Engineer: The target is a GED domain-containing protein from the TACK group: MAEEAPQATRRGQLEEARRALELALRELEEYRKDRETLRLRDACEKGWLAALLATDVLLAKHGFKKPESYAERRTLLRELEKKVPETAELGLRDRFGARGYYLHILGYHEGSLKDEEVAEELEKVKKYVEDVEKLLET

The starting binder is an antibody Fv: VH: QVQLVQSGAEVKKPGASVKVSCKASGYTFRHYITHWVRQAPGQGLEWMGYIWAEIESIKYNEKFKGKATMTSDTSASTAYMELSSLRSDDTAVYYCARSDYNSYSLEYWGQGTTVTVSS VL: DIVMTQSPSTLSASVGDRVTITCKASQSVGDALAWYQQKPGKAPKLLISDATTLQSGVPSRFSGSGSGTEFTLTISSLQPDDFATYFCQQYEDDPLTFGQGTKLEIK

Here is the predicted structure of the unmutated complex.
Amino acid sequence: MAEEAPQATRRGQLEEARRALELALRELEEYRKDRETLRLRDACEKGWLAALLATDVLLAKHGFKKPESYAERRTLLRELEKKVPETAELGLRDRFGARGYYLHILGYHEGSLKDEEVAEELEKVKKYVEDVEKLLET
Amino acid sequence: QVQLVQSGAEVKKPGASVKVSCKASGYTFRHYITHWVRQAPGQGLEWMGYIWAEIESIKYNEKFKGKATMTSDTSASTAYMELSSLRSDDTAVYYCARSDYNSYSLEYWGQGTTVTVSS
Amino acid sequence: DIVMTQSPSTLSASVGDRVTITCKASQSVGDALAWYQQKPGKAPKLLISDATTLQSGVPSRFSGSGSGTEFTLTISSLQPDDFATYFCQQYEDDPLTFGQGTKLEIK
């Protein structure tokens, strides 16, 4: 067997995606105790970062250049659908886009999400990261 | 303009410790990863580890666990590396360097800090 | 640990020469490979990232090629400013590792 199996480590970014999500969930819990608005906003931004990191790992596995913007990530995910149709079946491009709108725009920049809505968004990030992890294993 | 400015040269005796600083400017410190790289006299480059303050992620090259301790002060935009129980073979230039979270190529480097350990 | 092996260790060349430095990885690093130039007493300078991407401000006579386990840095027409030590570095897996360096000397 070849010793050089293509391990998609992506520089530990999947582990860092999980860490970002863990911190987001911790900040949500702390917000529920102290009600500091900036804590909830930061939880949103860390949830968004988790989605970004997972997406970047998946794109790197398939030979895409490193994306530098939200728009570029959306474009590369569309191109990925041509190589890996399962990503379209899972709806990764649309799910990524929605996390950007809800967590980054509404949650972080506008501060307009309630903690229940943030919890829902973070659960969607969790599922997204899990689906990316399964794709990286194949 | 991105800049990393390190603390000055140090001369230490064996058994002492030293703490090297790396002050960042021109960018939001917590959004980027700060690495430490050493270069012994006349030798190549060795990666020591990194710190990414945004997510409280610290990674060490196993070779330097117990020797190096990396910390940061985000409010001062400064990374630190402390070397303990110094030996003569810890004599080297120590660099800090910055990468993005999505690429660990080291685009910006500090000027280096020379640590000399002599009896 | 992924071992990065450069060849040659030392290279003597004249201004105007085409020079090639090779870097081999002990296992695949995909395109997660950078090249650095270091002059005496200075920090390394990033020349190429992702195996082939030339960094801003780096002269076009520098180019990188390769993927997987074998990579090449090429200087198409050597200039006096290019005499330095060159390092490759992989960032596919932890720990990040550098090649041992190639010293490019004036002939």

Where do they meet?

Analyst: The heavy-chain loops cover a helical surface that includes E16, R19, L49 and L53, and reach a loop at K66. The light chain meets R10, R11 and K66. Unprefixed residues belong to the target, while H: and L: mark the binder's heavy and light chains, each numbered sequentially. Every structure and binding change here is a computed prediction, not a measurement.

Engineer: Call the best design so far the parent. If it acquires H:I55G, which way does binding move?

Analyst: H:I55, in CDR-H2, rests against E16, R19 and A20, with a backbone hydrogen bond to R19. Predicted binding moves sharply downward, and the parent stays. The variant has no reliable pose. Glycine probably leaves a gap against the helix and loosens the loop.

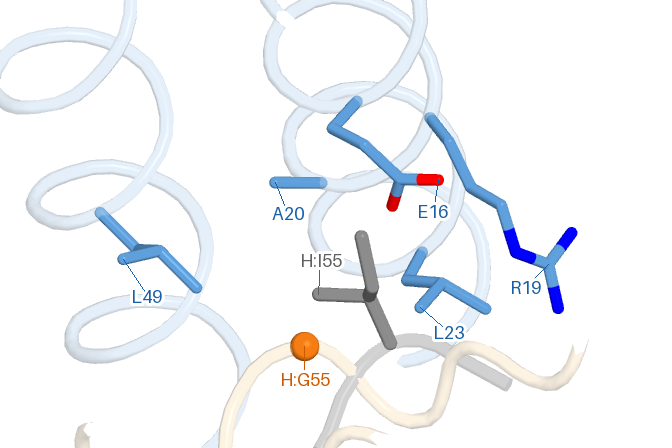
H:I55G beside E16, R19 and A20, with the old side chain gray, the new one orange and target residues blue. Only one of the repeated predictions is pictured each time, with dashes for its possible hydrogen bonds; some don't hold up in repeat predictions, and the text doesn't count them.

Engineer: Would you expect H:E56D+H:Y104A to help engagement?

Analyst: H:E56, in CDR-H2, forms salt bridges with R19 and R26 and touches L23. H:Y104, in CDR-H3, lies against R11 and hydrogen bonds to E16. No, the pair is predicted to hinder engagement severely and is dropped. No dependable pose emerges. Aspartate's shorter reach, the missing ring, or both could be responsible.

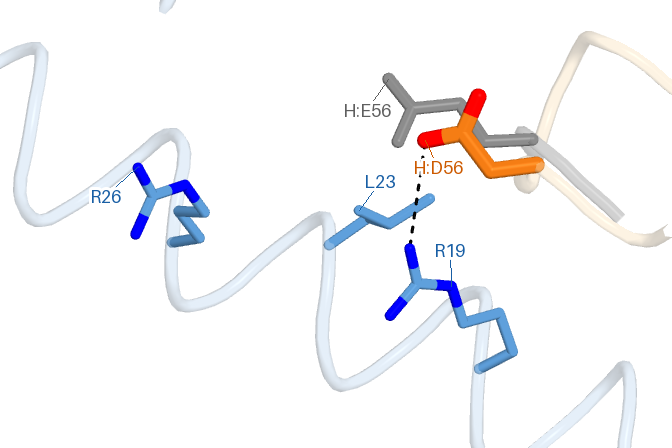
H:E56D with target residues R19, L23 and R26.

Engineer: Does L:D50L do anything to binding at all?

Analyst: L:D50, in CDR-L2, makes a salt bridge with K66. Yes, the mutation greatly weakens predicted binding, so aspartate stays. The variant's placement is uncertain, but leucine cannot pair with lysine's charge, which plausibly explains the loss.

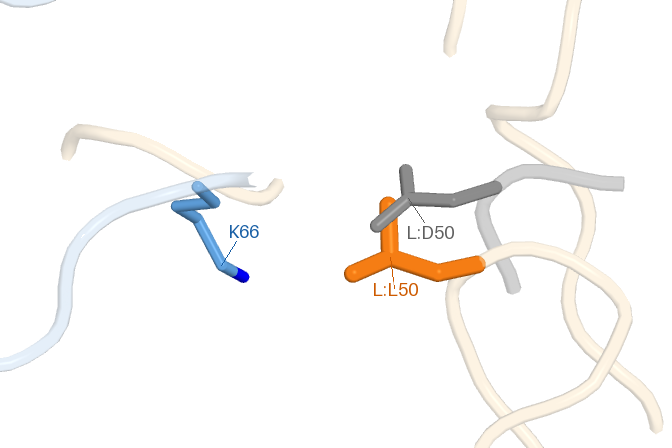
L:D50L beside the target's K66.

Engineer: Would H:N102D+L:D94Y disrupt binding?

Analyst: H:N102, in CDR-H3, touches K66 and hydrogen bonds to the P67 backbone. L:D94, in CDR-L3, has no consistent partner. Yes, modelled binding is disrupted, and neither mutation is kept. There is no trustworthy pose to inspect. Aspartate cannot donate asparagine's side-chain hydrogen bond, but this step doesn't separate that from the tyrosine's effect.

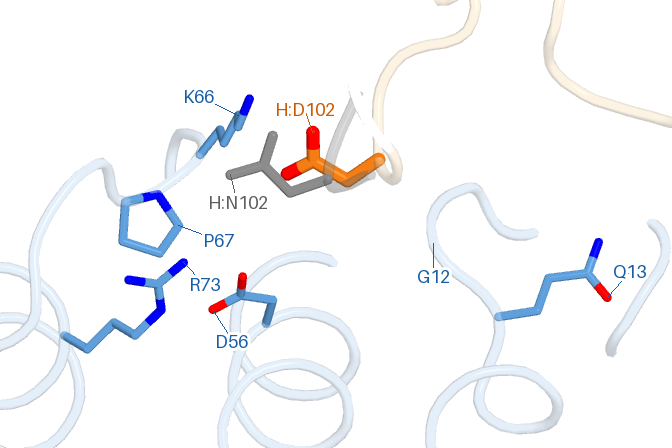
H:N102D among target residues D56, K66, P67 and R73.

Engineer: Does H:Y101V strengthen or weaken the complex?

Analyst: H:Y101, in CDR-H3, contacts L53, hydrogen bonds to R73 and has a backbone hydrogen bond with Q13. Valine weakens the predicted complex and is set aside. The pose is unresolved. Lost reach toward L53 and R73 is possible, but that alone may not explain the result.

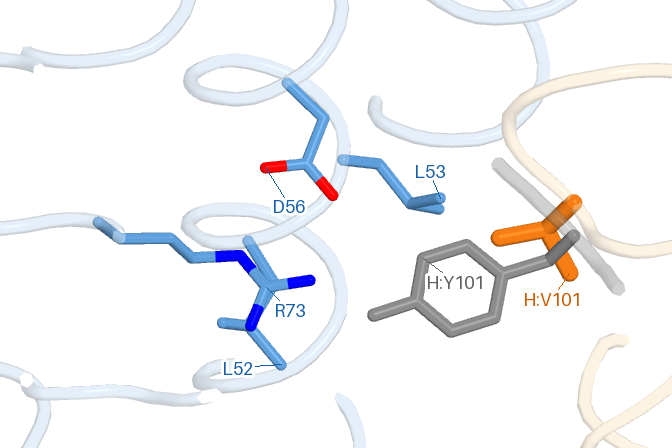
H:Y101V with target residues L52, L53, D56 and R73.

Engineer: Suppose the parent acquires H:I55E. Where does binding go?

Analyst: This again replaces the isoleucine lying against E16, R19 and A20. Binding is predicted to fall a long way, so the parent stands. The variant cannot be placed with confidence. A likely problem is a longer, negatively charged side chain crowded next to E16.

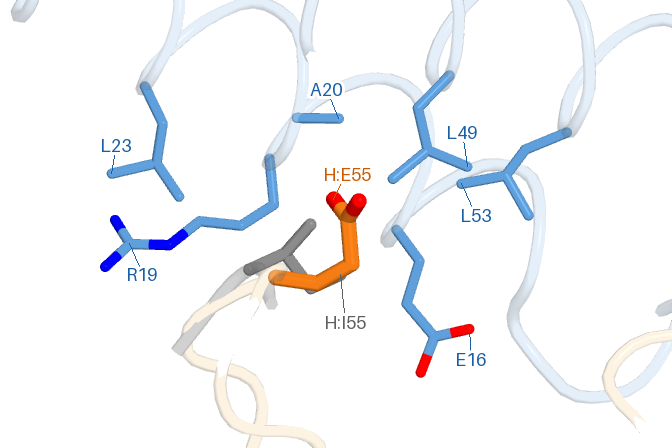
H:I55E laid onto the parent's pose, near E16, R19 and A20.

Engineer: Should L:Y91F help the binder engage?

Analyst: L:Y91, in CDR-L3, leans on R11. No, predicted engagement seems unaffected, and tyrosine stays. The pose shifts, and phenylalanine only grazes R10. The tyrosine hydroxyl apparently contributes little in this parent.

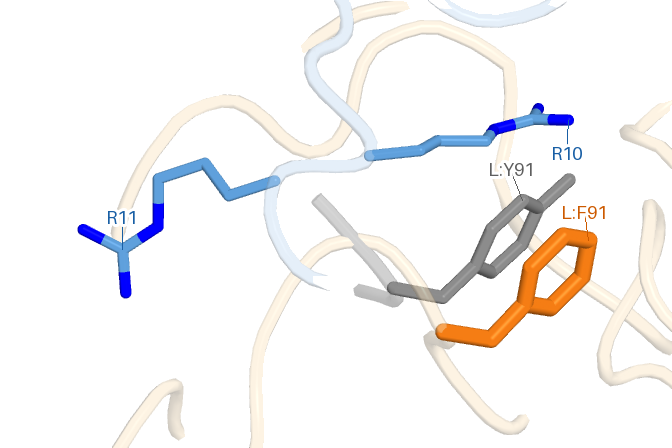
L:Y91F beside target residues R10 and R11.

Engineer: Does H:I55K have any effect on binding?

Analyst: Here a positive charge takes isoleucine's place by E16, R19 and A20. Yes, it weakens predicted binding and is not kept. No clear pose results. Lysine costs less than glutamate, perhaps because E16 is nearby, but the losses with both charges suggest that long, charged side chains fit poorly here.

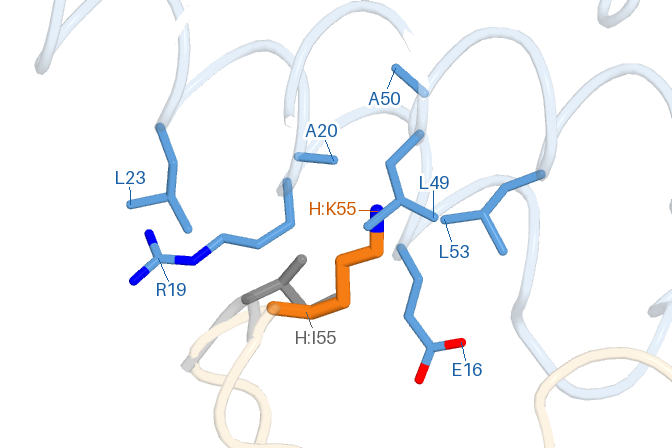
H:I55K laid onto the parent's pose, near E16, R19, A20 and L23.

Engineer: Would H:Y101T disrupt binding?

Analyst: It removes the tyrosine that contacts Q13, L53 and R73. No, predicted binding looks about the same, and the parent stays. The binder shifts, with threonine just brushing Q13 and K66. The ring therefore seems dispensable in this parent, and the contacts don't explain why threonine is tolerated when the similarly sized valine is not.

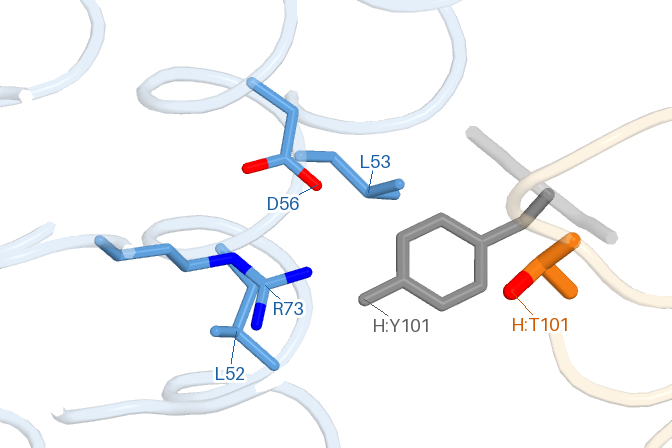
H:Y101T with target residues L52, L53, D56 and R73.

Engineer: Does H:E54M+H:I55T make the complex stronger or weaker?

Analyst: H:E54, in CDR-H2, forms a salt bridge with K46 but sits near the like charge of D42. H:I55 lies against E16, R19 and A20. The predicted complex is stronger, and this becomes the parent.

In a shifted pose, H:M54 settles against E45 and L49. H:T55 hydrogen bonds to E16 while keeping the A20 contact and the backbone bond to R19. In CDR-H1, H:R30 leaves the like charge of K46 for a salt bridge with E45 and a hydrogen bond to Y108, and H:H31 also bonds to E45. The H:Y104 bond to E16 and the L:E92 salt bridge with R10 are lost. Methionine plausibly trades repulsion for nonpolar contact, while threonine keeps isoleucine's branching and adds a hydroxyl. Neither can take the credit alone.

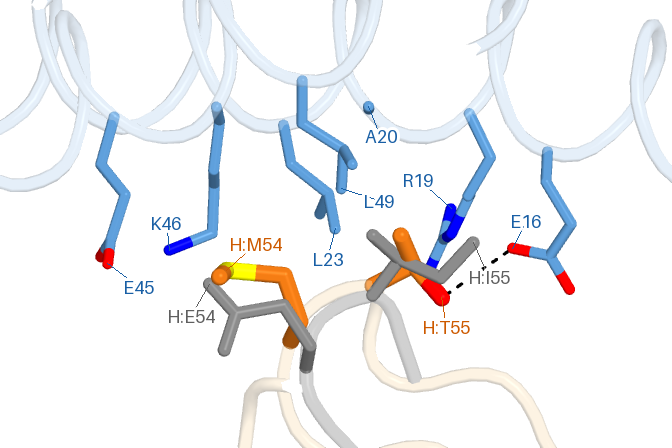
H:E54M+H:I55T with target residues E16, R19, A20, E45, K46 and L49.

Engineer: If this parent takes on H:Y104L+L:A32V, which way does binding move?

Analyst: H:Y104 now rests on T9 and Q13, while L:A32, in CDR-L1, makes no lasting contact. Downward, by the prediction, so both mutations are dropped. Neither new side chain holds on to the target, and H:Y101 loses its backbone bond to Q13. The H:Y104 ring may help seat CDR-H3, though the valine could also be at fault.

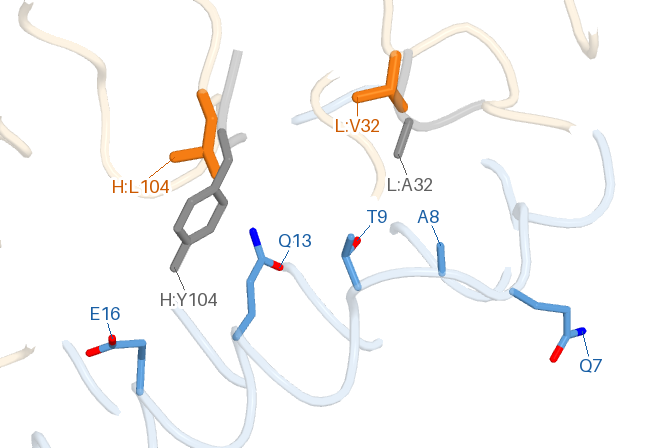
H:Y104L+L:A32V with target residues T9, Q13 and E16.

Engineer: Would you expect H:W52M to help engagement?

Analyst: H:W52, in CDR-H2, spans E16, L49 and L53. No, methionine is expected to hinder engagement badly, and tryptophan stays. No convincing pose remains. A thin, flexible side chain probably cannot cover the two leucines as the broad indole does.

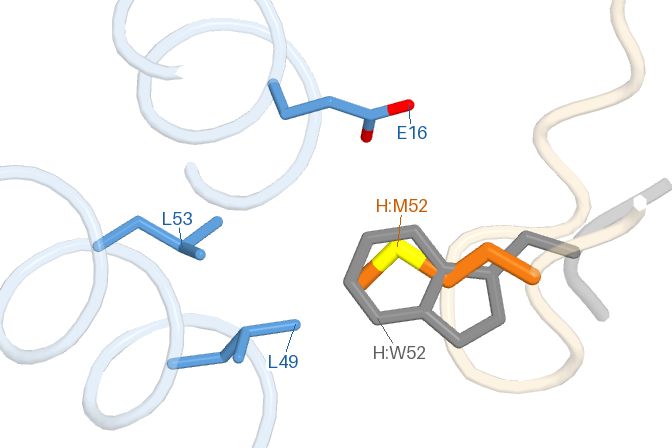
H:W52M beside target residues E16, L49 and L53.

Engineer: Does L:D94F do anything to binding?

Analyst: L:D94 still has no regular contact with the target. Yes, the mutation greatly strengthens predicted binding and is carried forward. L:F94 lies against T9. L:Y91 and L:E92 gain backbone hydrogen bonds with T9, and L:E92 recovers its salt bridge with R10. Replacing an unpaired charge with a ring seems to anchor CDR-L3 along this stretch. Tyrosine here came with H:N102D in an earlier parent, so that loss is no clean test of a ring.

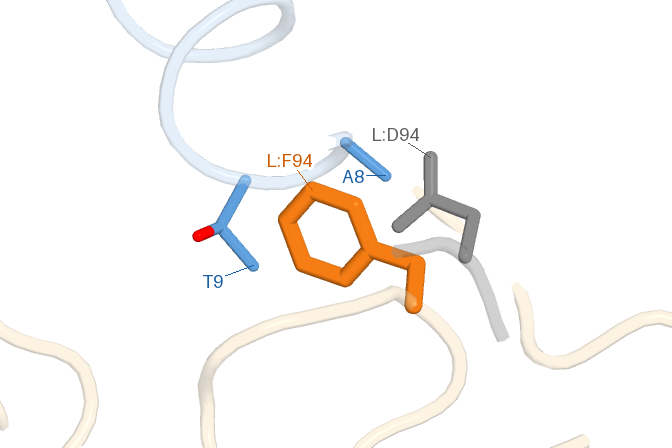
L:D94F beside target residues A8 and T9.

Engineer: Would L:D93Y disrupt binding?

Analyst: L:D93, next door in CDR-L3, only skims Q7, A8 and T9. No, it enhances modelled binding, and the variant becomes the parent. L:Y93 sits against A8, whose methyl group probably suits an aromatic face better than a carboxylate.

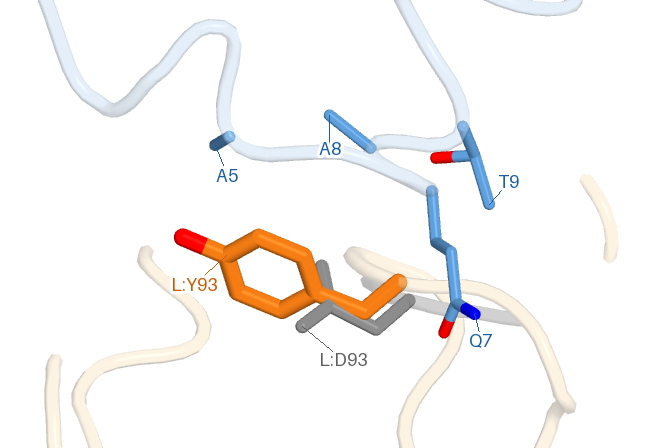
L:D93Y with target residues A5, Q7, A8 and T9.

Engineer: Does H:M54W+L:E92Q strengthen or weaken the complex?

Analyst: H:M54 fits against E45, K46 and L49. L:E92 has backbone hydrogen bonds with T9 and the salt bridge to R10. The pair weakens the predicted complex greatly and is discarded.

The pose moves, with H:W54 on L49 and L53. L:Q92 keeps the T9 bonds but lacks the salt bridge. Hydrogen bonds from H:R30 to Y108, H:H31 to E45 and H:Y50 to E16 disappear. New contacts of H:T55 with E16, H:E56 with R19 and H:D100 with K66 evidently don't compensate. Tryptophan's bulk may displace the heavy chain, and the lost charge may add to the cost.

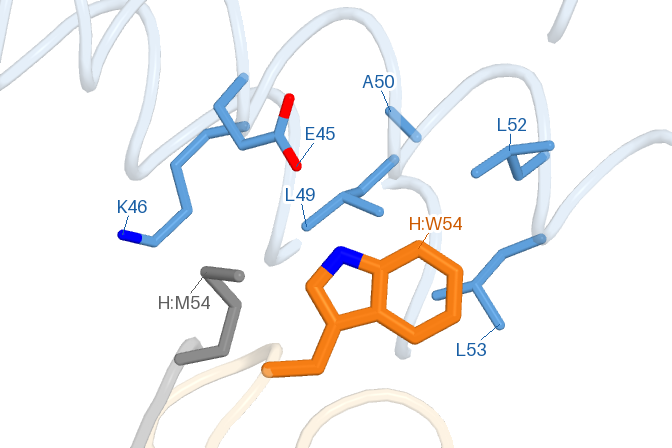
H:M54W among target residues E45, K46, L49 and L53.

Engineer: Were the parent to acquire H:Y50T, where would binding go?

Analyst: H:Y50, in CDR-H2, hydrogen bonds to E16. Predicted binding goes down, so tyrosine is retained. Threonine makes no stable target contact. It also has a hydroxyl, but is probably too short to deliver it to E16.

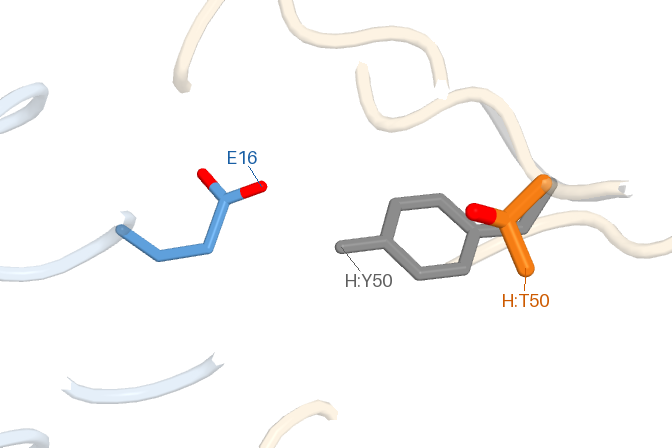
H:Y50T beside the target's E16.

Engineer: Should H:M54Y+L:F94S help the binder engage?

Analyst: H:M54 contacts E45, K46 and L49, while L:F94 lies along Q7 and T9 and shares a backbone hydrogen bond with Q7. No, predicted engagement suffers heavily, and the parent stands. The pose is too uncertain to read. Serine removes a ring that helped on its own, and tyrosine may crowd the methionine's site, but their shares cannot be separated.

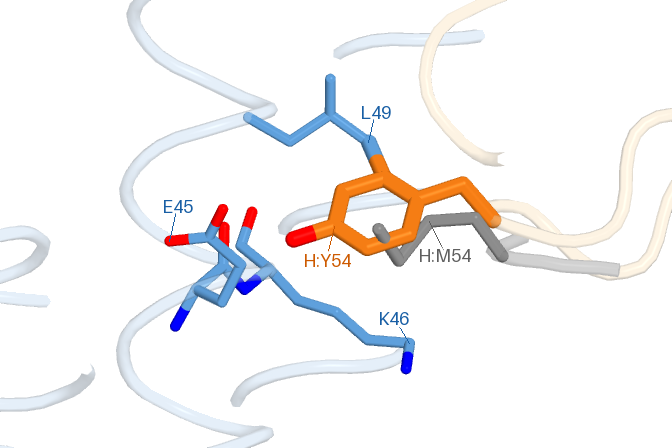
H:M54Y with target residues E45, K46 and L49.

Engineer: Which design ranks best overall?

Analyst: The one carrying H:E54M+H:I55T+L:D93Y+L:F94's parent mutation L:D94F. Its interface is confidently modelled, and it is predicted to bind far better than the start: VH: QVQLVQSGAEVKKPGASVKVSCKASGYTFRHYITHWVRQAPGQGLEWMGYIWAMTESIKYNEKFKGKATMTSDTSASTAYMELSSLRSDDTAVYYCARSDYNSYSLEYWGQGTTVTVSS VL: DIVMTQSPSTLSASVGDRVTITCKASQSVGDALAWYQQKPGKAPKLLISDATTLQSGVPSRFSGSGSGTEFTLTISSLQPDDFATYFCQQYEYFPLTFGQGTKLEIK

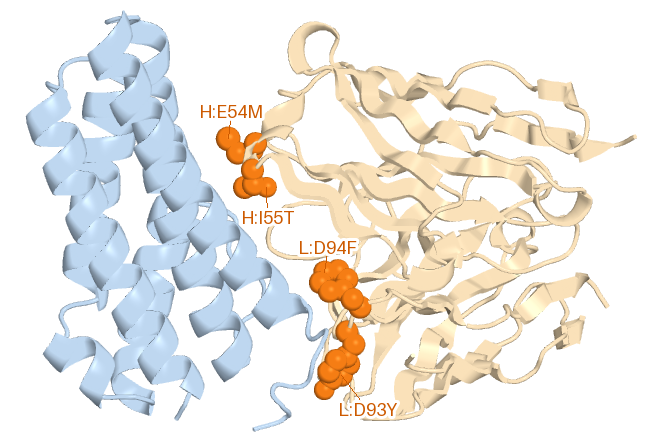
The whole final complex, with the target pale blue, the binder pale orange and side chains that differ from the start as orange spheres.

Engineer: What does this target want from a binder?

Analyst: On the helical surface, the predictions favor the broad ring of H:W52 over L49 and L53, and a hydrogen bond donor long enough to reach E16, as H:Y50 is. They favor flexible, nonpolar H:M54 together with compact, polar H:T55. Along Q7 to T9, they prefer the aromatic L:Y93 and L:F94 to aspartates.

They also favor keeping L:D50 by the K65 and K66 loop. Support for acidic H:E56 facing R19 and R26, acidic L:E92 facing R10, the amide of H:N102 and the ring of H:Y104 is less direct, since each changes only in a pair.

They disfavor glycine or long, charged residues at H:55, methionine at H:52, threonine at H:50, valine at H:101 and leucine at L:50. Bulky rings at H:54 also look risky, though that evidence comes only from paired mutations.